Student: The target is the protein component of ribonuclease P from Gammaproteobacteria, with this sequence: MTEANTETPSSHRFRHPSRIPDKASFGRVFKQANRSRDKMFTILYRDNRSNKARLGLAVSKKNCRKATGRNRLKRIIRESFRDEQGHLSGIDIVVLNQPAATNANNKALFLSLKKHWQHCSDQTPKTAG

The starting design is an 85-residue minibinder: MSEEEMVEIIKALIRKMKKEGASLEEVRKAVVKKMKELTKDYSPKEAKGIAGAVMFEAMLDEADSPDEFINGYKKAREEFLKTLQ

Predicted starting complex, target first:
Amino acid sequence: MTEANTETPSSHRFRHPSRIPDKASFGRVFKQANRSRDKMFTILYRDNRSNKARLGLAVSKKNCRKATGRNRLKRIIRESFRDEQGHLSGIDIVVLNQPAATNANNKALFLSLKKHWQHCSDQTPKTAG
Amino acid sequence: MSEEEMVEIIKALIRKMKKEGASLEEVRKAVVKKMKELTKDYSPKEAKGIAGAVMFEAMLDEADSPDEFINGYKKAREEFLKTLQ
């Protein structure tokens, strides 16, 4: 597996390696949301029809005003997801920031996300057949 | 018209209606109506894609909480799809 997918050269808005790839799949997560929530993040998740883990980001300007802060959160979420995606196979996940995430240190953010990934994995049936 | 311009139109509509005290339901209905107008010359498949992307960005940017965004976007998307039949 190649890890050199830091970004695409295109200026398109929806550059998403290991991301939810189309708007129908995105809509399905929102339509049938299972939720995991703490002070830093709200996570939507749903099983998908594949063996892959997919991530969507919904990092809000109102909850994190500075672009550099939003880019920091996106980087941390992507890094955490990459570390855990083997445990998230078959799950589509959308991450929304809460205001408190903006000023949380990196350790706190990674711990919060790790708990969320574990919850998503625990609540999504796998390998039964 | 670019998707960036559509996003700004929808954001401005949401801000104006919220300032005027409109309910979230009224805002959502207005957003869907405006998206139908902005995408009237596209095929249904293209309109679905454009409206999904534009509403996502604009509504995320103007939502006061994650729950407002989640519920609002879900319902707006459902309503827009019904207009495409």

How does it sit on the target?

Tutor: The structures and the changes in binding are all computed, and none is measured. The binder mainly uses its third and fourth helices. Its Phe56, Phe69, Ile70, Tyr73 and Lys74 gather around the target's Phe30, while Leu60 lies against the target's Ala58 and Ser60. Its Asp64 forms a salt bridge with the target's Lys62, and its Asp67 pairs with the target's Arg35 and Arg37.

Student: What does the replacement Glu62Lys, in the binder's third helix, do?

Tutor: The variant is predicted to bind much more weakly. The binder's Glu62 has a backbone hydrogen bond with the target's Lys62, and with lysine in its place no reliable pose emerges. A backbone bond need not depend on the side chain, so the likelier trouble is a positive charge arriving beside a positive part of the target.

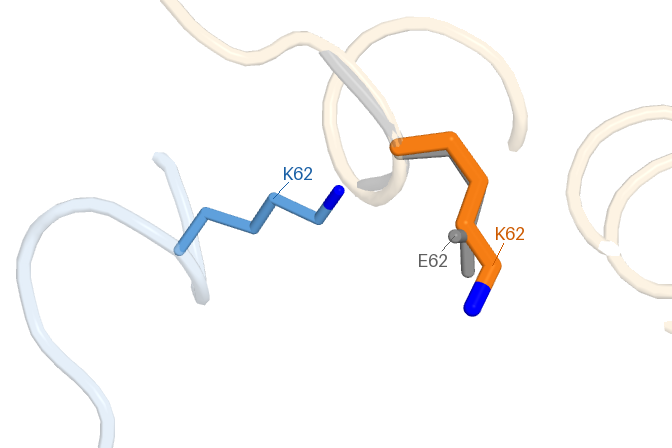
Glu62Lys is laid onto the earlier design's pose near the target's Lys62, with the old side chain gray, the new one orange and the target blue. Each close-up shows one of several predicted models, with close polar atoms joined by dashes; the discussion ignores those that don't recur across predictions.

Student: And Arg77Leu, in the fourth helix?

Tutor: This one is predicted to bind more tightly, and it becomes the best design so far. Arginine rests against the target's Gly27, whereas leucine only grazes it, and the binder shifts position. Shedding a positive charge near a lysine-rich surface may help, though the contacts alone do not explain the gain.

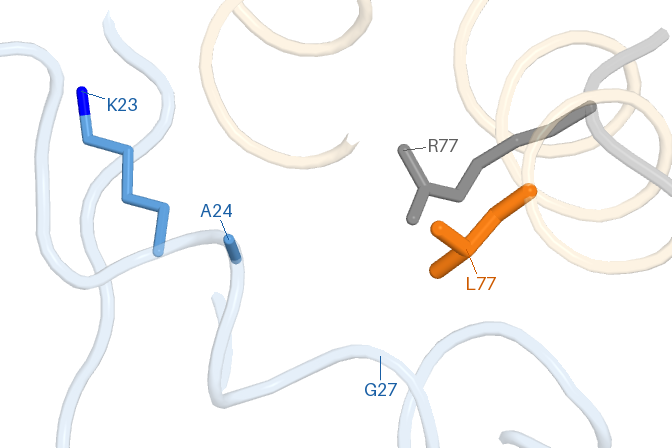
Arg77Leu is shown with the target's Lys23, Ala24 and Gly27.

Student: Keeping Leu77, what about Asp64Trp, in the loop between those helices?

Tutor: Predicted binding is far weaker. Aspartate pairs with the target's Lys62, but the tryptophan variant cannot be placed with confidence. A bulky, neutral ring cannot supply that salt bridge, and it may also crowd the loop.

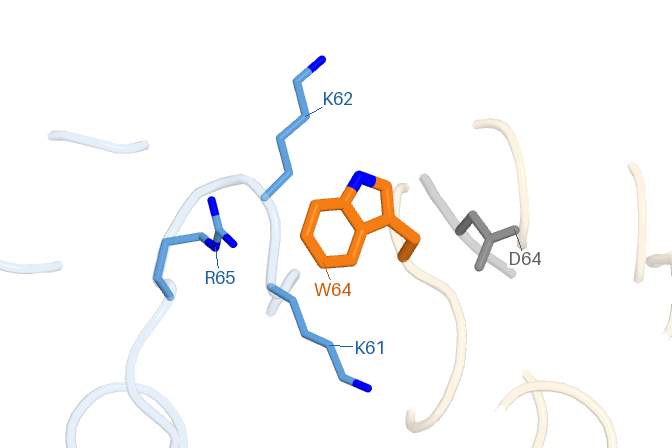
Asp64Trp is shown with the target's Lys61, Lys62 and Arg65.

Student: How does Ile70Lys fare, in the fourth helix?

Tutor: It is predicted to bind much more weakly. Ile70 nestles among the target's Phe30, Arg35, Leu44 and Leu96, and with lysine there is no dependable arrangement of the complex. Burying a charge in this largely hydrophobic patch, next to an arginine, is probably costly.

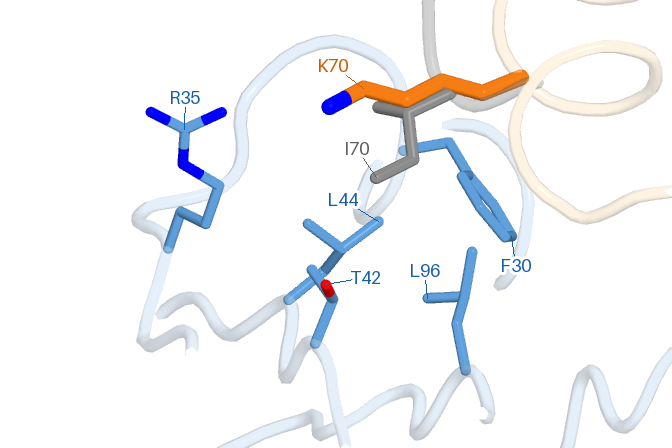
Ile70Lys appears among the target's Phe30, Arg35, Thr42, Leu44 and Leu96.

Student: What happens with Phe56Tyr, in the third helix?

Tutor: The design is predicted to bind far more weakly. Phe56 presses against the target's Lys23, Phe30 and Ala58, while the tyrosine variant has no trustworthy pose. The only addition is a hydroxyl, which suggests that the site lacks either room or a hydrogen-bond partner for it.

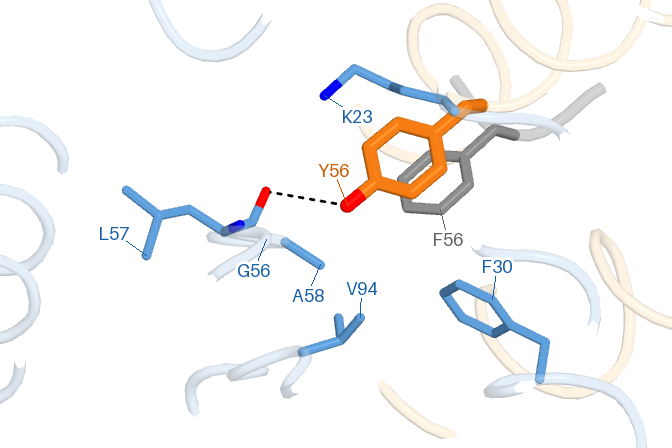
Phe56Tyr is shown with target residues including Lys23, Phe30 and Ala58.

Student: And Gly52Tyr, one turn earlier?

Tutor: Tighter binding is predicted, so Tyr52 joins Leu77 in the best design so far. Glycine hardly reaches the target's Ala24, but tyrosine lies across Lys23, Ala24 and Gly27, plausibly covering surface that was left open. Elsewhere, the binder's Pro66 gains contact with the target's Gln98, and its Lys74 loses contact with the target's Phe30.

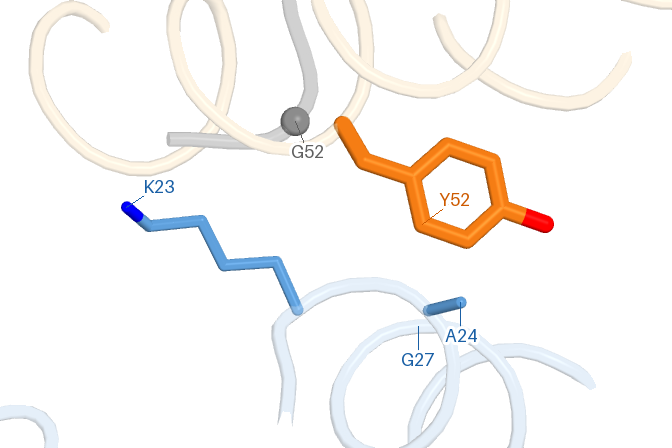
Gly52Tyr is drawn with the target's Lys23, Ala24 and Gly27.

Student: The next round pairs Pro66Ser with Leu77Met, both in the fourth helix. What follows?

Tutor: Together they give a design predicted to bind more weakly. Pro66 sits against the target's Leu96 and Gln98, which serine merely brushes. Methionine loses leucine's light touch on the target's Gly27, and the binder's Asn71 loses its hydrogen bond to the target's Arg35. This round alone cannot divide the blame.

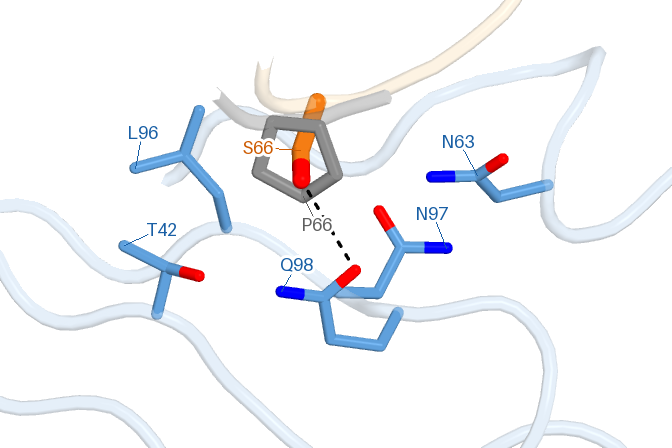
Pro66Ser is shown with the target's Thr42, Asn63, Leu96, Asn97 and Gln98.

Student: What about Lys33Glu in the second helix, with Ser65Thr in the loop?

Tutor: That variant is predicted to bind more weakly. Binder position 33 has no lasting contact with the target in either form, and threonine loses serine's faint contact with the target's Asn63. Such small differences leave the result unexplained.

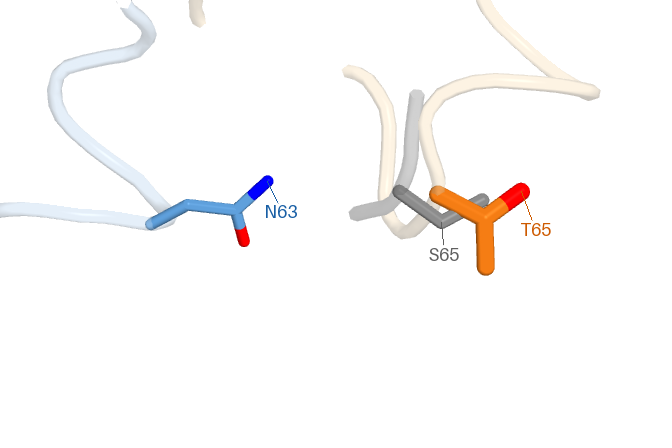
Ser65Thr appears with the target's Asn63.

Student: And Ile70Met with Asn71Trp, neighbors in the fourth helix?

Tutor: The prediction is much weaker binding. Ile70 fills the patch around the target's Phe30 and Leu96, and Asn71 hydrogen-bonds to the target's Arg35. With both replaced, the binder's placement becomes uncertain. Flexible methionine may fit less well than branched isoleucine, or tryptophan may be too large, but their effects cannot be separated.

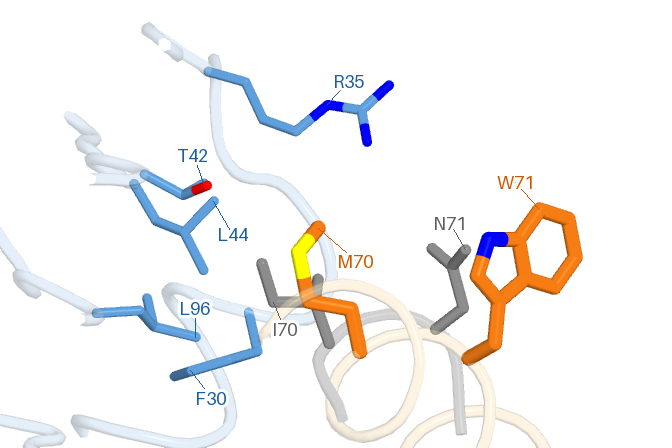
Ile70Met and Asn71Trp are shown with the target's Phe30, Arg35, Thr42, Leu44 and Leu96.

Student: What does Pro66Ser do by itself?

Tutor: It is predicted to bind more weakly than the best design so far, so this replacement hurts even without Leu77Met. Close packing against the target's Leu96 and Gln98 again gives way to glancing contacts. Proline's ring probably offers a nonpolar surface that serine lacks, and it may also steady the start of the helix.

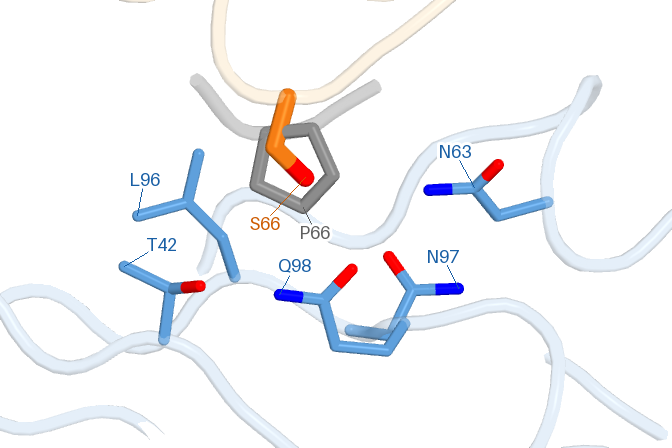
Pro66Ser alone is drawn with the target's Thr42, Asn63, Leu96, Asn97 and Gln98.

Student: How about Ser65Thr with Leu81Glu, near the end of the fourth helix?

Tutor: This design is predicted to bind more tightly, and both replacements are carried forward. Leu81 has no stable partner on the target, whereas glutamate forms a salt bridge with the target's Lys31. Thr65, like serine, only skims the target's Asn63. The binder's Tyr52 also gains a hydrogen bond to that same Lys31, while its Lys74 and Leu77 settle against the target's Phe30 and Gly27, respectively. The new charge pair is a plausible cause, but Leu81Glu is not tested alone.

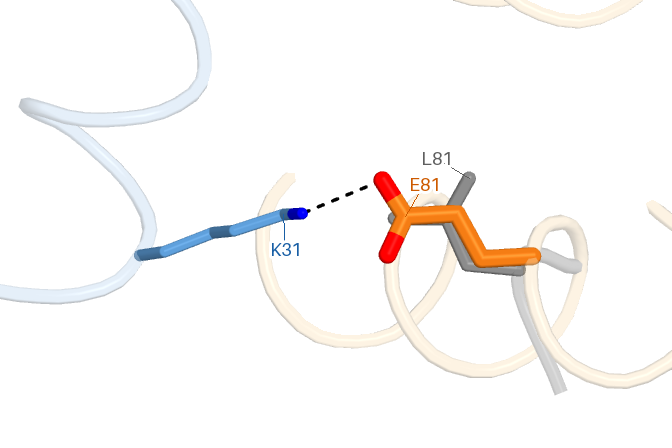
Leu81Glu is shown with the target's Lys31.

Student: From there, what do Leu60Val in the third helix and Asn71Asp in the fourth do?

Tutor: They weaken the predicted binding. Valine still meets the target's Ala58 and Ser60, and aspartate turns the hydrogen bond with the target's Arg35 into a salt bridge. Meanwhile, the binder's Asp61 trades a salt bridge with the target's Lys61 for a hydrogen bond to its backbone. Valine is shorter and less suited to a helix than leucine, which might outweigh the new charge pair.

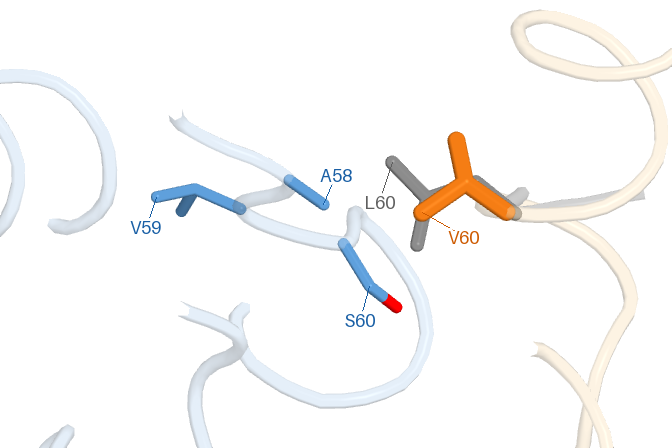
Leu60Val appears with the target's Ala58, Val59 and Ser60.

Student: And Ile70Pro with Lys74Arg, both in the fourth helix?

Tutor: With these, the binder is predicted to bind far more weakly. Proline keeps isoleucine's contacts with the target's Phe30 and Leu96 but not with Arg35 or Leu44. Arginine, like lysine, lies against the target's Phe30 and Lys31. The binder's Pro66 comes off the target's Leu96, its Asp67 loses the salt bridge to the target's Arg35, and its Lys48 approaches the like-charged Lys31 of the target. A proline within the helix could distort this whole stretch, although the arginine may contribute.

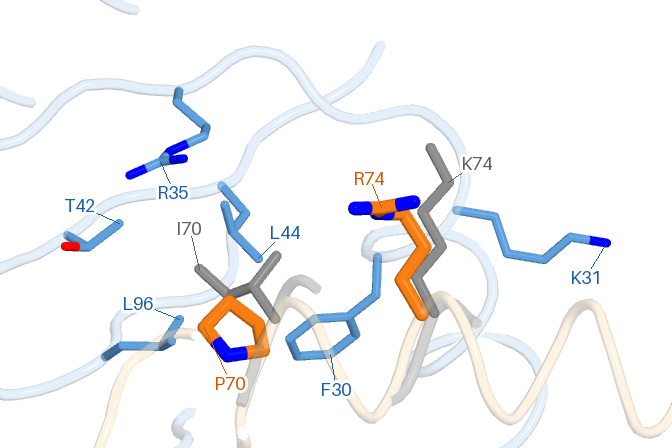
Ile70Pro and Lys74Arg are shown with target residues including Phe30, Lys31, Arg35, Leu44 and Leu96.

Student: What about Tyr73Met, in the same helix?

Tutor: Weaker binding is predicted. Both side chains touch the target's Phe30, so no lost partner explains it. Perhaps a flat aromatic ring fits against phenylalanine better than a flexible chain does.

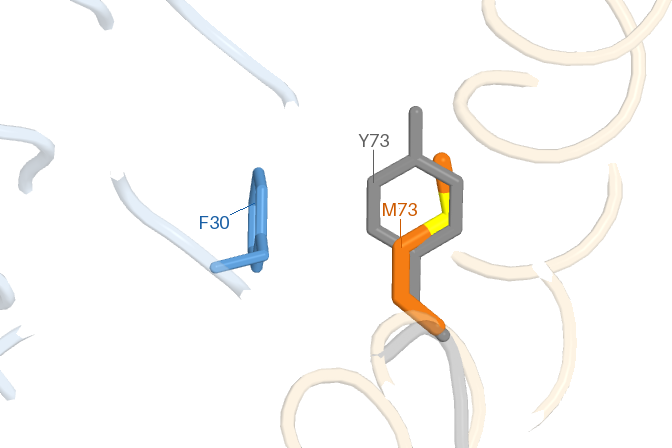
Tyr73Met is drawn with the target's Phe30.

Student: How do Leu60Tyr and Ala63Pro fare, in the third helix and the loop after it?

Tutor: The variant is predicted to bind much more weakly. Tyrosine keeps leucine's contact with the target's Ser60 but loses Ala58. Alanine lightly touches the target's Ser60 and Lys62, and proline only the latter. The binder's Asp61 again swaps its salt bridge with the target's Lys61 for a backbone hydrogen bond, and its Lys74 leaves the target's Phe30. An oversized ring, a stiffened loop or both could be responsible.

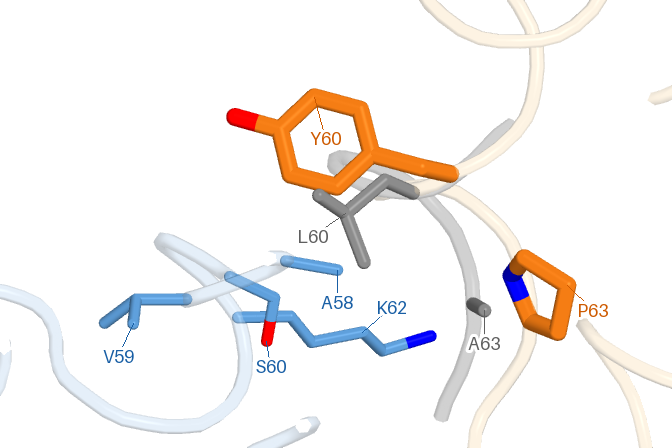
Leu60Tyr and Ala63Pro appear with the target's Ala58, Val59, Ser60 and Lys62.

Student: And Gly49Lys in the third helix, together with Asn71Asp?

Tutor: This combination is predicted to bind more tightly and becomes the best design so far. Neither glycine nor lysine at position 49 holds a contact with the target, while Asp71 again makes a salt bridge with the target's Arg35 in place of a hydrogen bond. That bridge may be the benefit, which would point to Leu60Val as the earlier liability. However, lysine also favors a helix more than glycine does, so neither replacement earns sole credit.

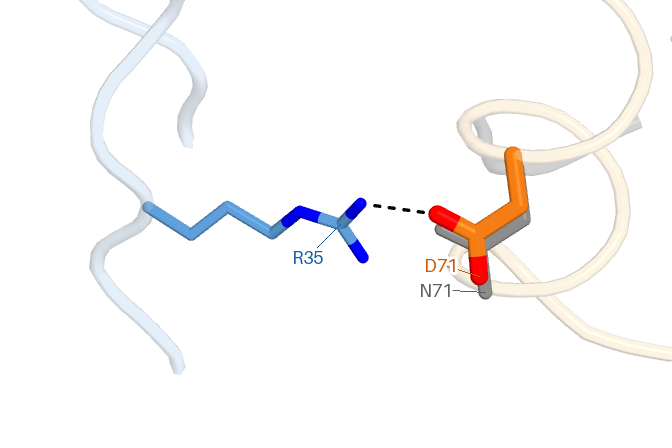
Asn71Asp is shown with the target's Arg35.

Student: Which design is best overall?

Tutor: That one, which carries Gly49Lys, Gly52Tyr, Ser65Thr, Asn71Asp, Arg77Leu and Leu81Glu. It is predicted to bind far more tightly than the starting design, and its interface is modelled with confidence.

Its sequence is: MSEEEMVEIIKALIRKMKKEGASLEEVRKAVVKKMKELTKDYSPKEAKKIAYAVMFEAMLDEADTPDEFIDGYKKALEEFEKTLQ

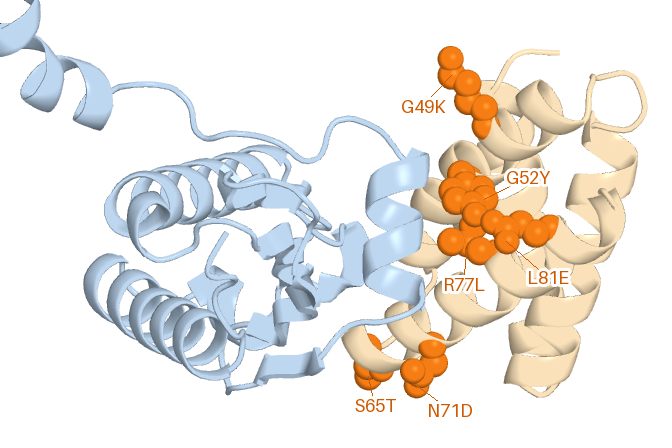
The whole final complex is shown with the target pale blue, the binder pale orange and the side chains that differ from the start as orange spheres.

Student: So what does this target want from a binder?

Tutor: The predictions favor a closely fitted, nonpolar center over the target's Phe30, Leu44, Ala58 and Leu96. On the binder, that means phenylalanine at 56, proline at 66, isoleucine at 70, an aromatic ring at 73 and probably leucine at 60, alongside the untested Phe69. Tyrosine at 52 extends the packing toward the target's Lys23, Ala24 and Gly27, and leucine is preferred to arginine at 77.

Around that center, they favor acidic side chains facing the target's positive charges: the binder's Glu62 and Asp64 near the target's Lys62, Asp67 and Asp71 near its Arg35, and Glu81 near its Lys31. The support for Asp71 and Glu81 comes from paired replacements, and that for Asp67 from contacts alone.

They disfavor adding charge or a hydroxyl to the center and giving up the acids at 62 and 64. Less certainly, they also disfavor resizing Leu60 and introducing proline at 63 or 70.